Q: The starting design is a 70-residue minibinder against bacterial Hypoxic response protein 1.

Target: MDVKEIMTPNPEYLLATSTLSDAAKKMRELDTGFLPIGDRATDKLIGTITDRDIVICGLAAGKDLNTPVENVMHKGVFYCFENDDVRKASKYMRENQIRRLVVLNDDKKLTGVLSLGDIAVNCPEERIKGETLEEISKH

Starting design: SKEYLEQYPIVKPVILIVLRRLDREDPELFEKVKEYGRKMMNGEVPGLNISDRFLGGALYFIAEDVLASR

A model of the two together, with the target as the first chain:
């Protein structure tokens, strides 16, 4: 099963200069709590931002709605390729304790996002393995 | 101010979703965000302007609405 079969297709990223308000608007438009952030000059992804980041690291840290997303984002991108095996991607997520991967095509262009939710709906065995391993490793 | 009034309807649903999730998954952090909102609203956070006080009210009162809906 390839990642592209279960991922959320989303070829859009925010620019680093977009505001927290712009991010919230885009999240509502795309019905997502997670967006990649890219640099216009290089056309490369440079980070990610969640709805939680906007509220906790932005607003509850005293930043206003006009703050650029680059001041709040997680720098760097955890990613996989759209033709990767879902089990490989799931293992990578468990190893890095992350809930989402950016998905790229062979040209390293954004094609979508793979979430633990996508895996749970389409690959229940991989979700159960992730929860069990995570719970054991907390001890 | 005018920027706050235009932007708030956009961000309010995001605040609500996040605070509902925090209440379920990390109640300690939920309470910290609510308390910070209260401090912002009451002018207890140094360096914030009047627009930040309205935003603090949003954090606090949306958190109170989440608690009331339990």
């Amino acid at each position: 099963m390839d990642v592209k079969e279960i991922m959320t297709p989303n070829p859009e990223y925010l620019l680093a200069t977009s505001t927290l308000s712009d991010a919230a608007k885009k999240m509502r438009e795309l019905d997502t709590g997670f967006l990649p952030i890219g640099d216009r000059a290089t056309d490369k992804l440079i980070g990610t931002i969640t709805d939680r980041d906007i509220v906790i690291c932005g607003l509850a840290a005293g930043k206003d709605l006009n703050t650029p997303v680059e001041n709040v984002m997680h720098k760097g991108v955890f990613y996989c390729f759209e033709n990767d095996d879902v089990r490989k991607a799931s293992k990578y997520m468990r190893e890095n304790q992350i809930r989402r991967l950016v998905v790229l095509n062979d040209d390293k262009k954004l094609t979508g996002v793979l979430s633990l939710g996508d895996i749970a709906v389409n690959c229940p065995e991989e979700r159960i393995k992730g929860e069990t391993l995570e719970e054991i490793s907390k001890h | 101010s005018k920027e706050y009034l235009e932007q708030y309807p956009i961000v309010k649903p995001v605040i609500l979703i996040v605070l509902r999730r925090l209440d379920r998954e990390d109640p300690e952090l939920f309470e910290k965000v609510k308390e910070y909102g209260r401090k912002m609203m009451n002018g207890e956070v140094p360096g914030l302007n009047i627009s930040d006080r309205f935003l603090g009210g949003a954090l606090y009162f949306i958190a109170e609405d989440v608690l009331a809906s339990r």

How does it sit?

A: Binder helix 1 lies along target A24, K25, R28, D51, R52 and V55, and also reaches target I56, L59 and L65. Helices 2 and 3 add packing against target I56, L59 and A60. All structures and binding effects here are computed predictions, not laboratory measurements.

Q: Taking that as the working design, how would you characterise R to A at position 21?

A: Binder R21 forms a salt bridge with target D51. The prediction is very unfavourable: binding suffers badly. No reliable pose emerges, probably because alanine cannot pair with the aspartate's negative charge.

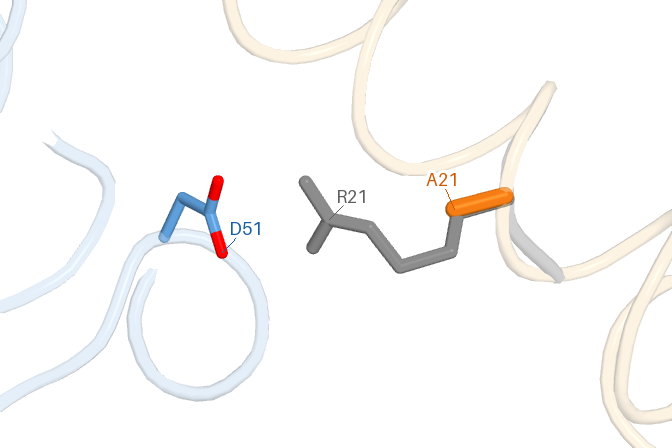
R to A at position 21, overlaid on the earlier pose, with the old side chain gray, the new one orange and target D51 blue. Only one of the repeated predictions is pictured each time, with dashes for its possible hydrogen bonds; only those that persist from model to model count as bonds in the text.

Q: Would L to W at position 22 disrupt binding?

A: Binder L22 rests against target I56. Yes, predicted binding is severely disrupted. The placement becomes uncertain; the spot may suit a nonpolar side chain of moderate size.

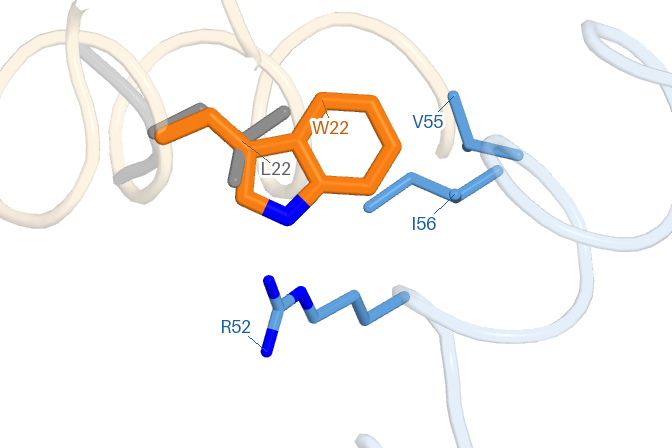
L to W at position 22, overlaid on the earlier pose, near target R52, V55 and I56.

Q: What would you anticipate from I to A at position 15?

A: Binder I15 contacts target L59. A steep decline is predicted. There is no dependable pose, and alanine presumably cannot reproduce isoleucine's fit against that leucine.

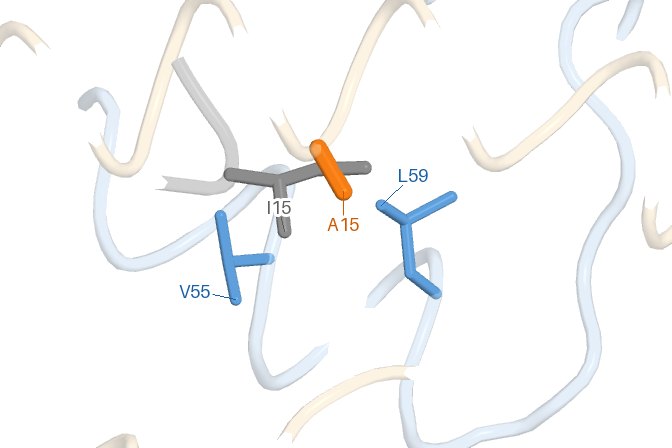
I to A at position 15, near target V55 and L59.

Q: Would the variant with L to E at position 22 bind less well than the working design?

A: This replaces the leucine touching target I56. Yes, it is expected to bind far less well. No clear pose results. Although target R52 is nearby, a carboxylate is probably a poor partner for the isoleucine.

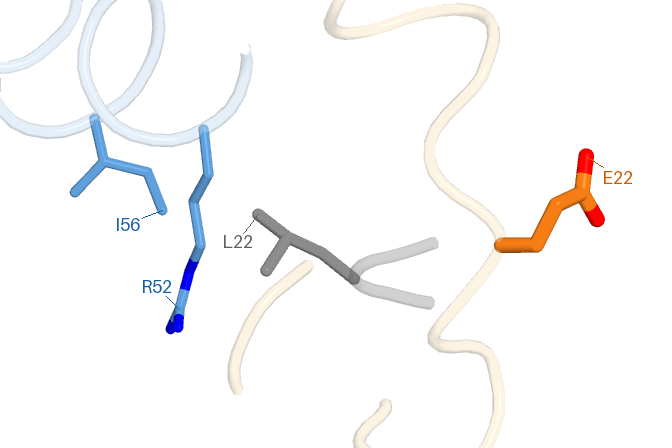
L to E at position 22, overlaid on the earlier pose, near target R52 and I56.

Q: Does L to V at position 59 improve binding, or is it a liability?

A: The binder's L59, in helix 3, meets the target's own L59. The mutation is a major predicted liability. The binder cannot be placed reliably, perhaps because valine's nonpolar surface falls short of the target leucine.

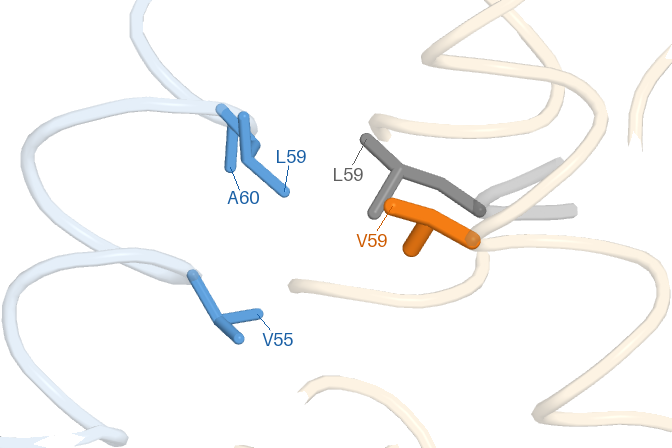
L to V at binder position 59, near target V55, L59 and A60.

Q: What is the effect of P to W at position 13?

A: Binder P13 only grazes target R28. The prediction is neutral, so the proline stays. Tryptophan lies against target M27 and R28, while binder I10 gains target R28, binder V14 gains target V55, and binder V33 loses target A60. Extra contact need not bring a benefit.

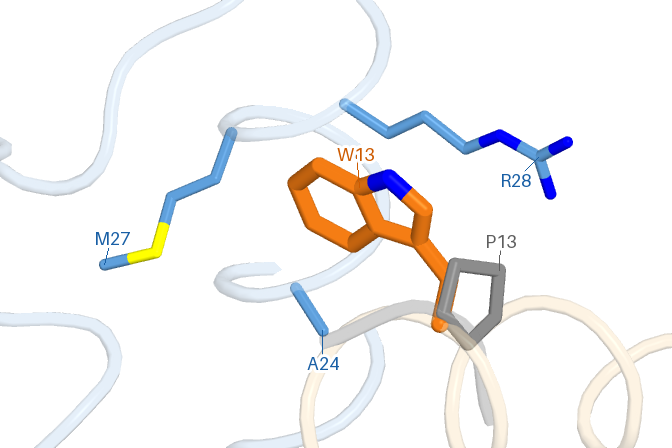
P to W at position 13, near target A24, M27 and R28.

Q: Would L to K at position 59 disrupt binding?

A: The original leucine leans on target L59. Yes, modelled binding is badly disrupted. No trustworthy pose remains, plausibly because lysine brings a charge into a hydrophobic contact.

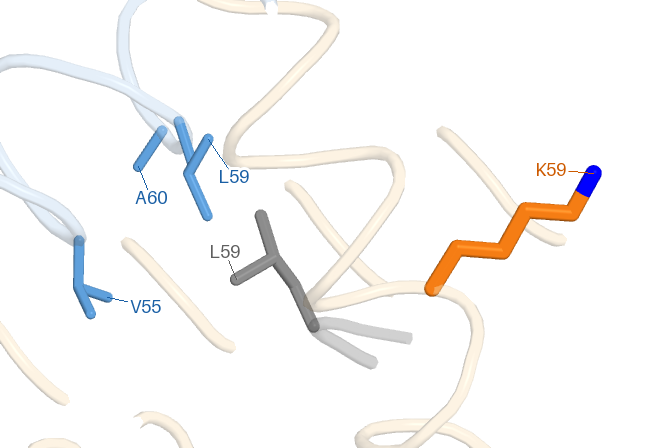
L to K at binder position 59, overlaid on the earlier pose, near target V55, L59 and A60.

Q: What would you expect from I to L at position 15?

A: The isoleucine sits against target L59. I would expect a large decline. The pose is unresolved. Leucine is the same size but branches differently, which suggests that shape matters here as well as hydrophobicity.

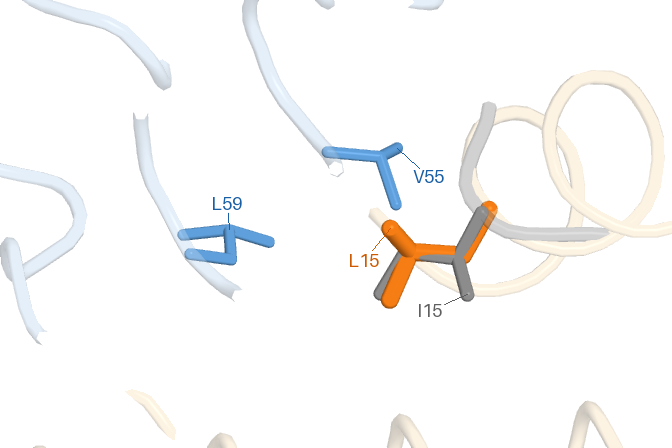
I to L at position 15, overlaid on the earlier pose, near target V55 and L59.

Q: Would the variant with I to F at position 15 bind less well?

A: The same contact with target L59 is at stake. Yes, far less well, by the prediction. No convincing pose appears; a flat ring probably cannot occupy the space as isoleucine does.

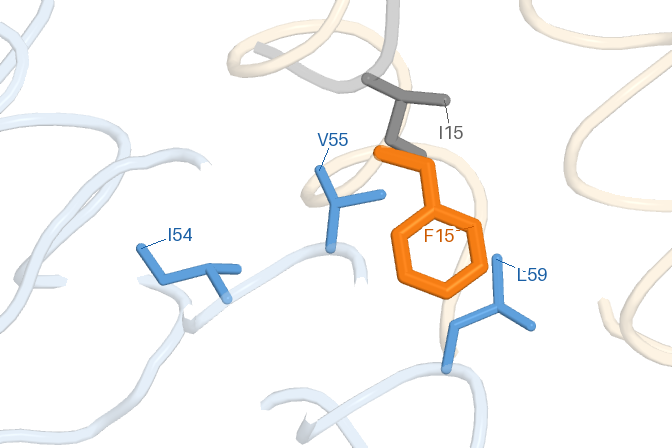
I to F at position 15, near target I54, V55 and L59.

Q: Is Q to Y at position 7 an improvement or a liability?

A: Binder Q7 touches target S21 and L65 and hydrogen-bonds to target N66. Neither: the mutation is predicted to be neutral and is not kept. Tyrosine makes the same contacts, apparently because it too offers both packing surface and a polar group.

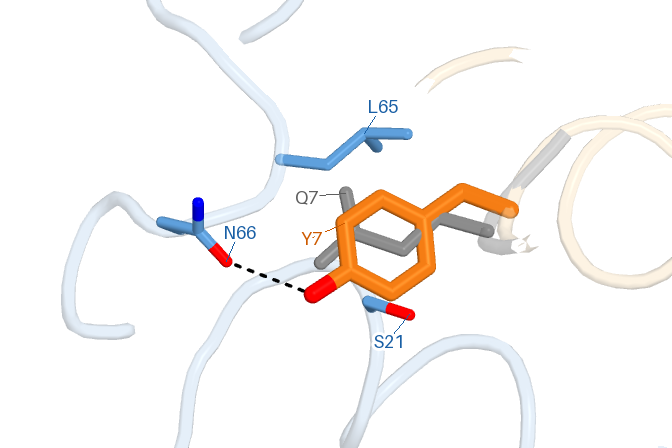
Q to Y at position 7, near target S21, L65 and N66.

Q: How would you characterise V to F at position 33?

A: Binder V33, in helix 2, touches target A60. The computed effect is strongly unfavourable. The binder has no reliable placement, possibly because the ring needs more room than this spot allows.

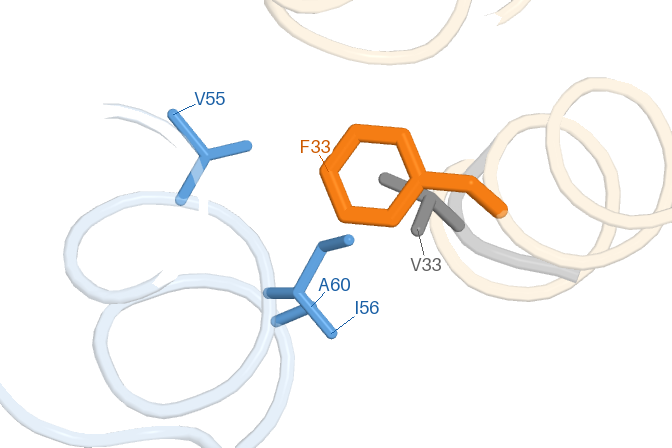
V to F at position 33, near target V55, I56 and A60.

Q: Would V to W at position 14 disrupt binding?

A: Binder V14 nestles among target A24, R28 and D51. Yes, severe disruption is predicted. The pose becomes uncertain, and tryptophan is likely too bulky for so enclosed a position.

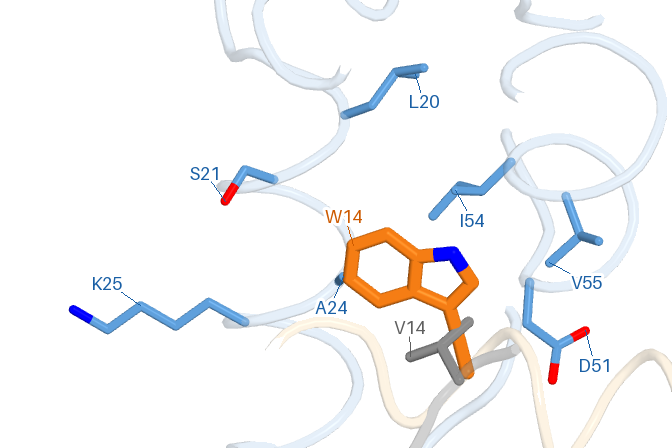
V to W at position 14, overlaid on the earlier pose, with target residues including A24, K25, D51 and I54.

Q: What outcome would you anticipate for V to M at position 11?

A: Binder V11 contacts target L65. A decline in binding is predicted. With no dependable pose to inspect, one guess is that the longer, more flexible methionine fits less neatly than compact valine.

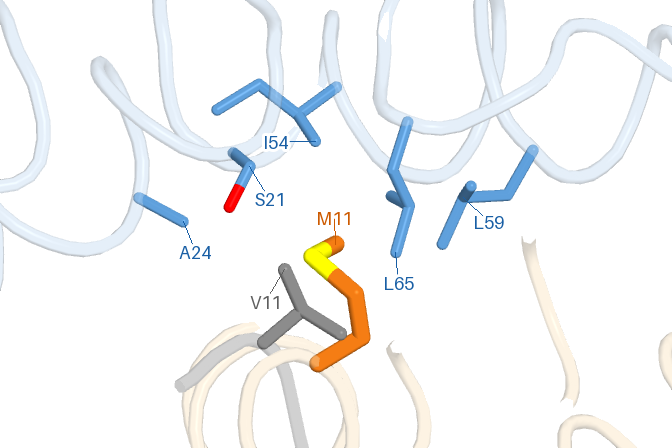
V to M at position 11, near target S21, A24, I54, L59 and L65.

Q: Would the variant with I to R at position 17 bind less well?

A: Binder I17 just brushes target R28 and D51. No, the variant is predicted to bind far better, and it becomes the working design. Arginine forms salt bridges with target D31 and D51 and a hydrogen bond to the backbone of target T32. Binder P9 gains a backbone hydrogen bond to target R28, while binder L22 and L55 lose contact with target I56 and L59, respectively. The long, positive side chain probably succeeds by reaching acidic groups that isoleucine could not pair with.

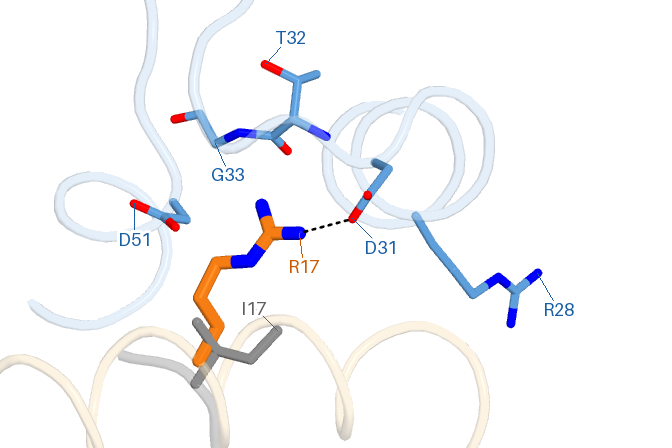
I to R at position 17, near target R28, D31, T32, G33 and D51.

Q: Does P to E at position 9 help or hinder?

A: Binder P9 has that backbone hydrogen bond to target R28. The mutation improves predicted binding and joins R17 in the working design. Glutamate keeps the bond, binder P13 now rests on target R28, and binder V14 adds target M27 and I54. No new salt bridge appears, so the benefit may be indirect, with helix 1 settling better without this rigid proline.

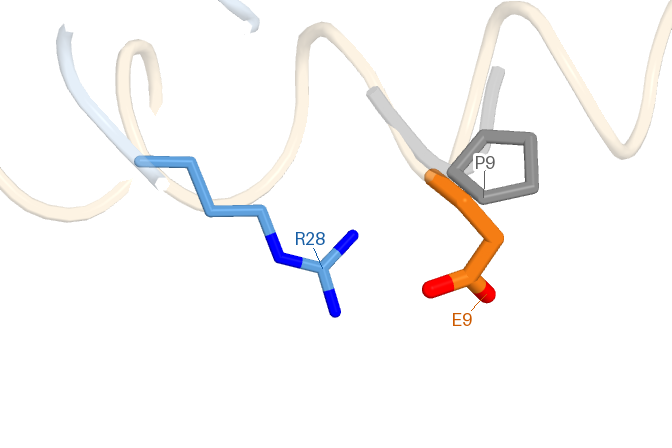
P to E at position 9, near target R28.

Q: What is the effect of D to Q at position 52?

A: Binder D52, in helix 3, makes only glancing contact with target D64. The prediction is favourable: binding improves, and this mutation is also carried forward. Glutamine lies against target G62 and hydrogen-bonds to its backbone. That bond may explain the gain, along with removing a negative charge near target D64.

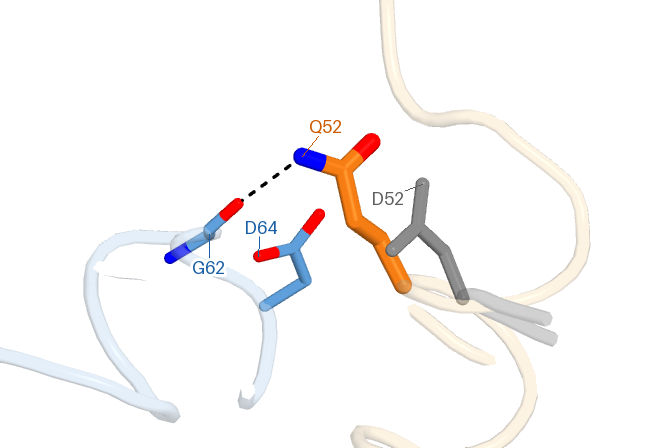
D to Q at position 52, near target G62 and D64.

Q: Would V to K at position 18 disrupt binding?

A: Binder V18 is tucked against target D51, R52 and V55. Yes, predicted binding falls sharply. No reliable pose is found. Despite the nearby aspartate, lysine probably crowds the site and puts a positive charge beside target R52.

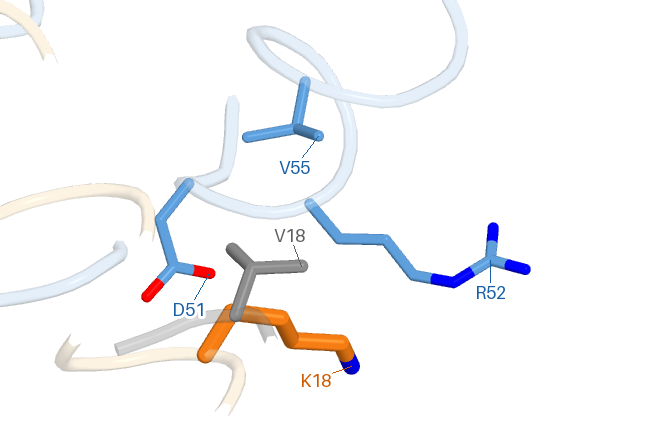
V to K at position 18, near target D51, R52 and V55.

Q: What would you expect from L to M at position 29?

A: In the working design, binder L29 scarcely reaches target R52. Essentially no change is predicted, so leucine stays. Methionine contacts target I56, but exchanging similar nonpolar side chains seems to matter little here.

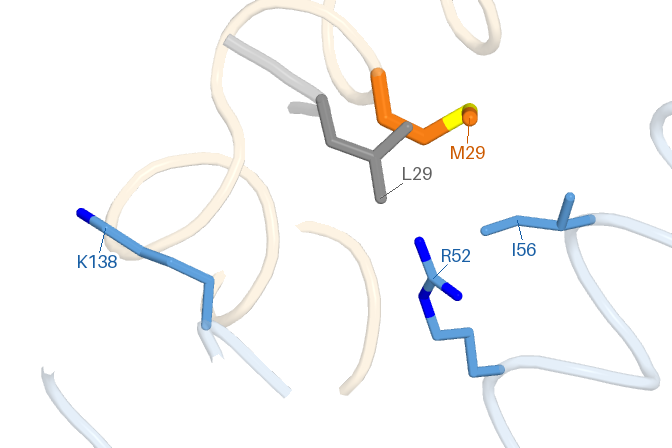
L to M at position 29, near target R52, I56 and K138.

Q: Which design comes out best overall?

A: The one combining I to R at position 17, P to E at position 9 and D to Q at position 52. It is predicted to bind far better than the start, with a confidently modelled interface.

Its sequence: SKEYLEQYEIVKPVILRVLRRLDREDPELFEKVKEYGRKMMNGEVPGLNISQRFLGGALYFIAEDVLASR

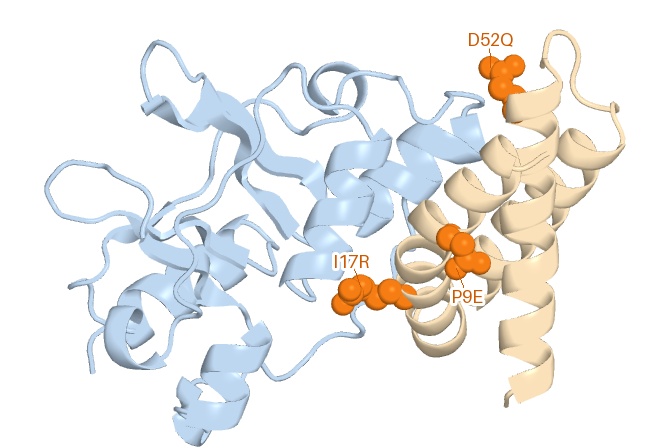
The whole final complex, with the target pale blue, the binder pale orange and side chains that differ from the start as orange spheres.

Q: What does this target want from a binder?

A: The predictions favor arginines at binder positions 17 and 21, both pairing with target D51 and the former also with target D31. Beside them, they favor closely fitted nonpolar side chains: valines at binder positions 11, 14 and 18, with isoleucine at 15 and leucine at 59 against target L59. At the edges, they prefer glutamate to proline at binder position 9, and glutamine to aspartate at 52, beside the target loop holding G62. The substitutions at binder positions 7, 13 and 29 make little predicted difference.

They argue against removing binder R21, lengthening V11 to methionine, placing large rings at 14, 15, 22 or 33, and introducing lysine at 18 or 59 or glutamate at 22. Even conservative swaps at binder positions 15 and 59 are predicted to be costly, so the packing around target L59 appears to need a particular shape.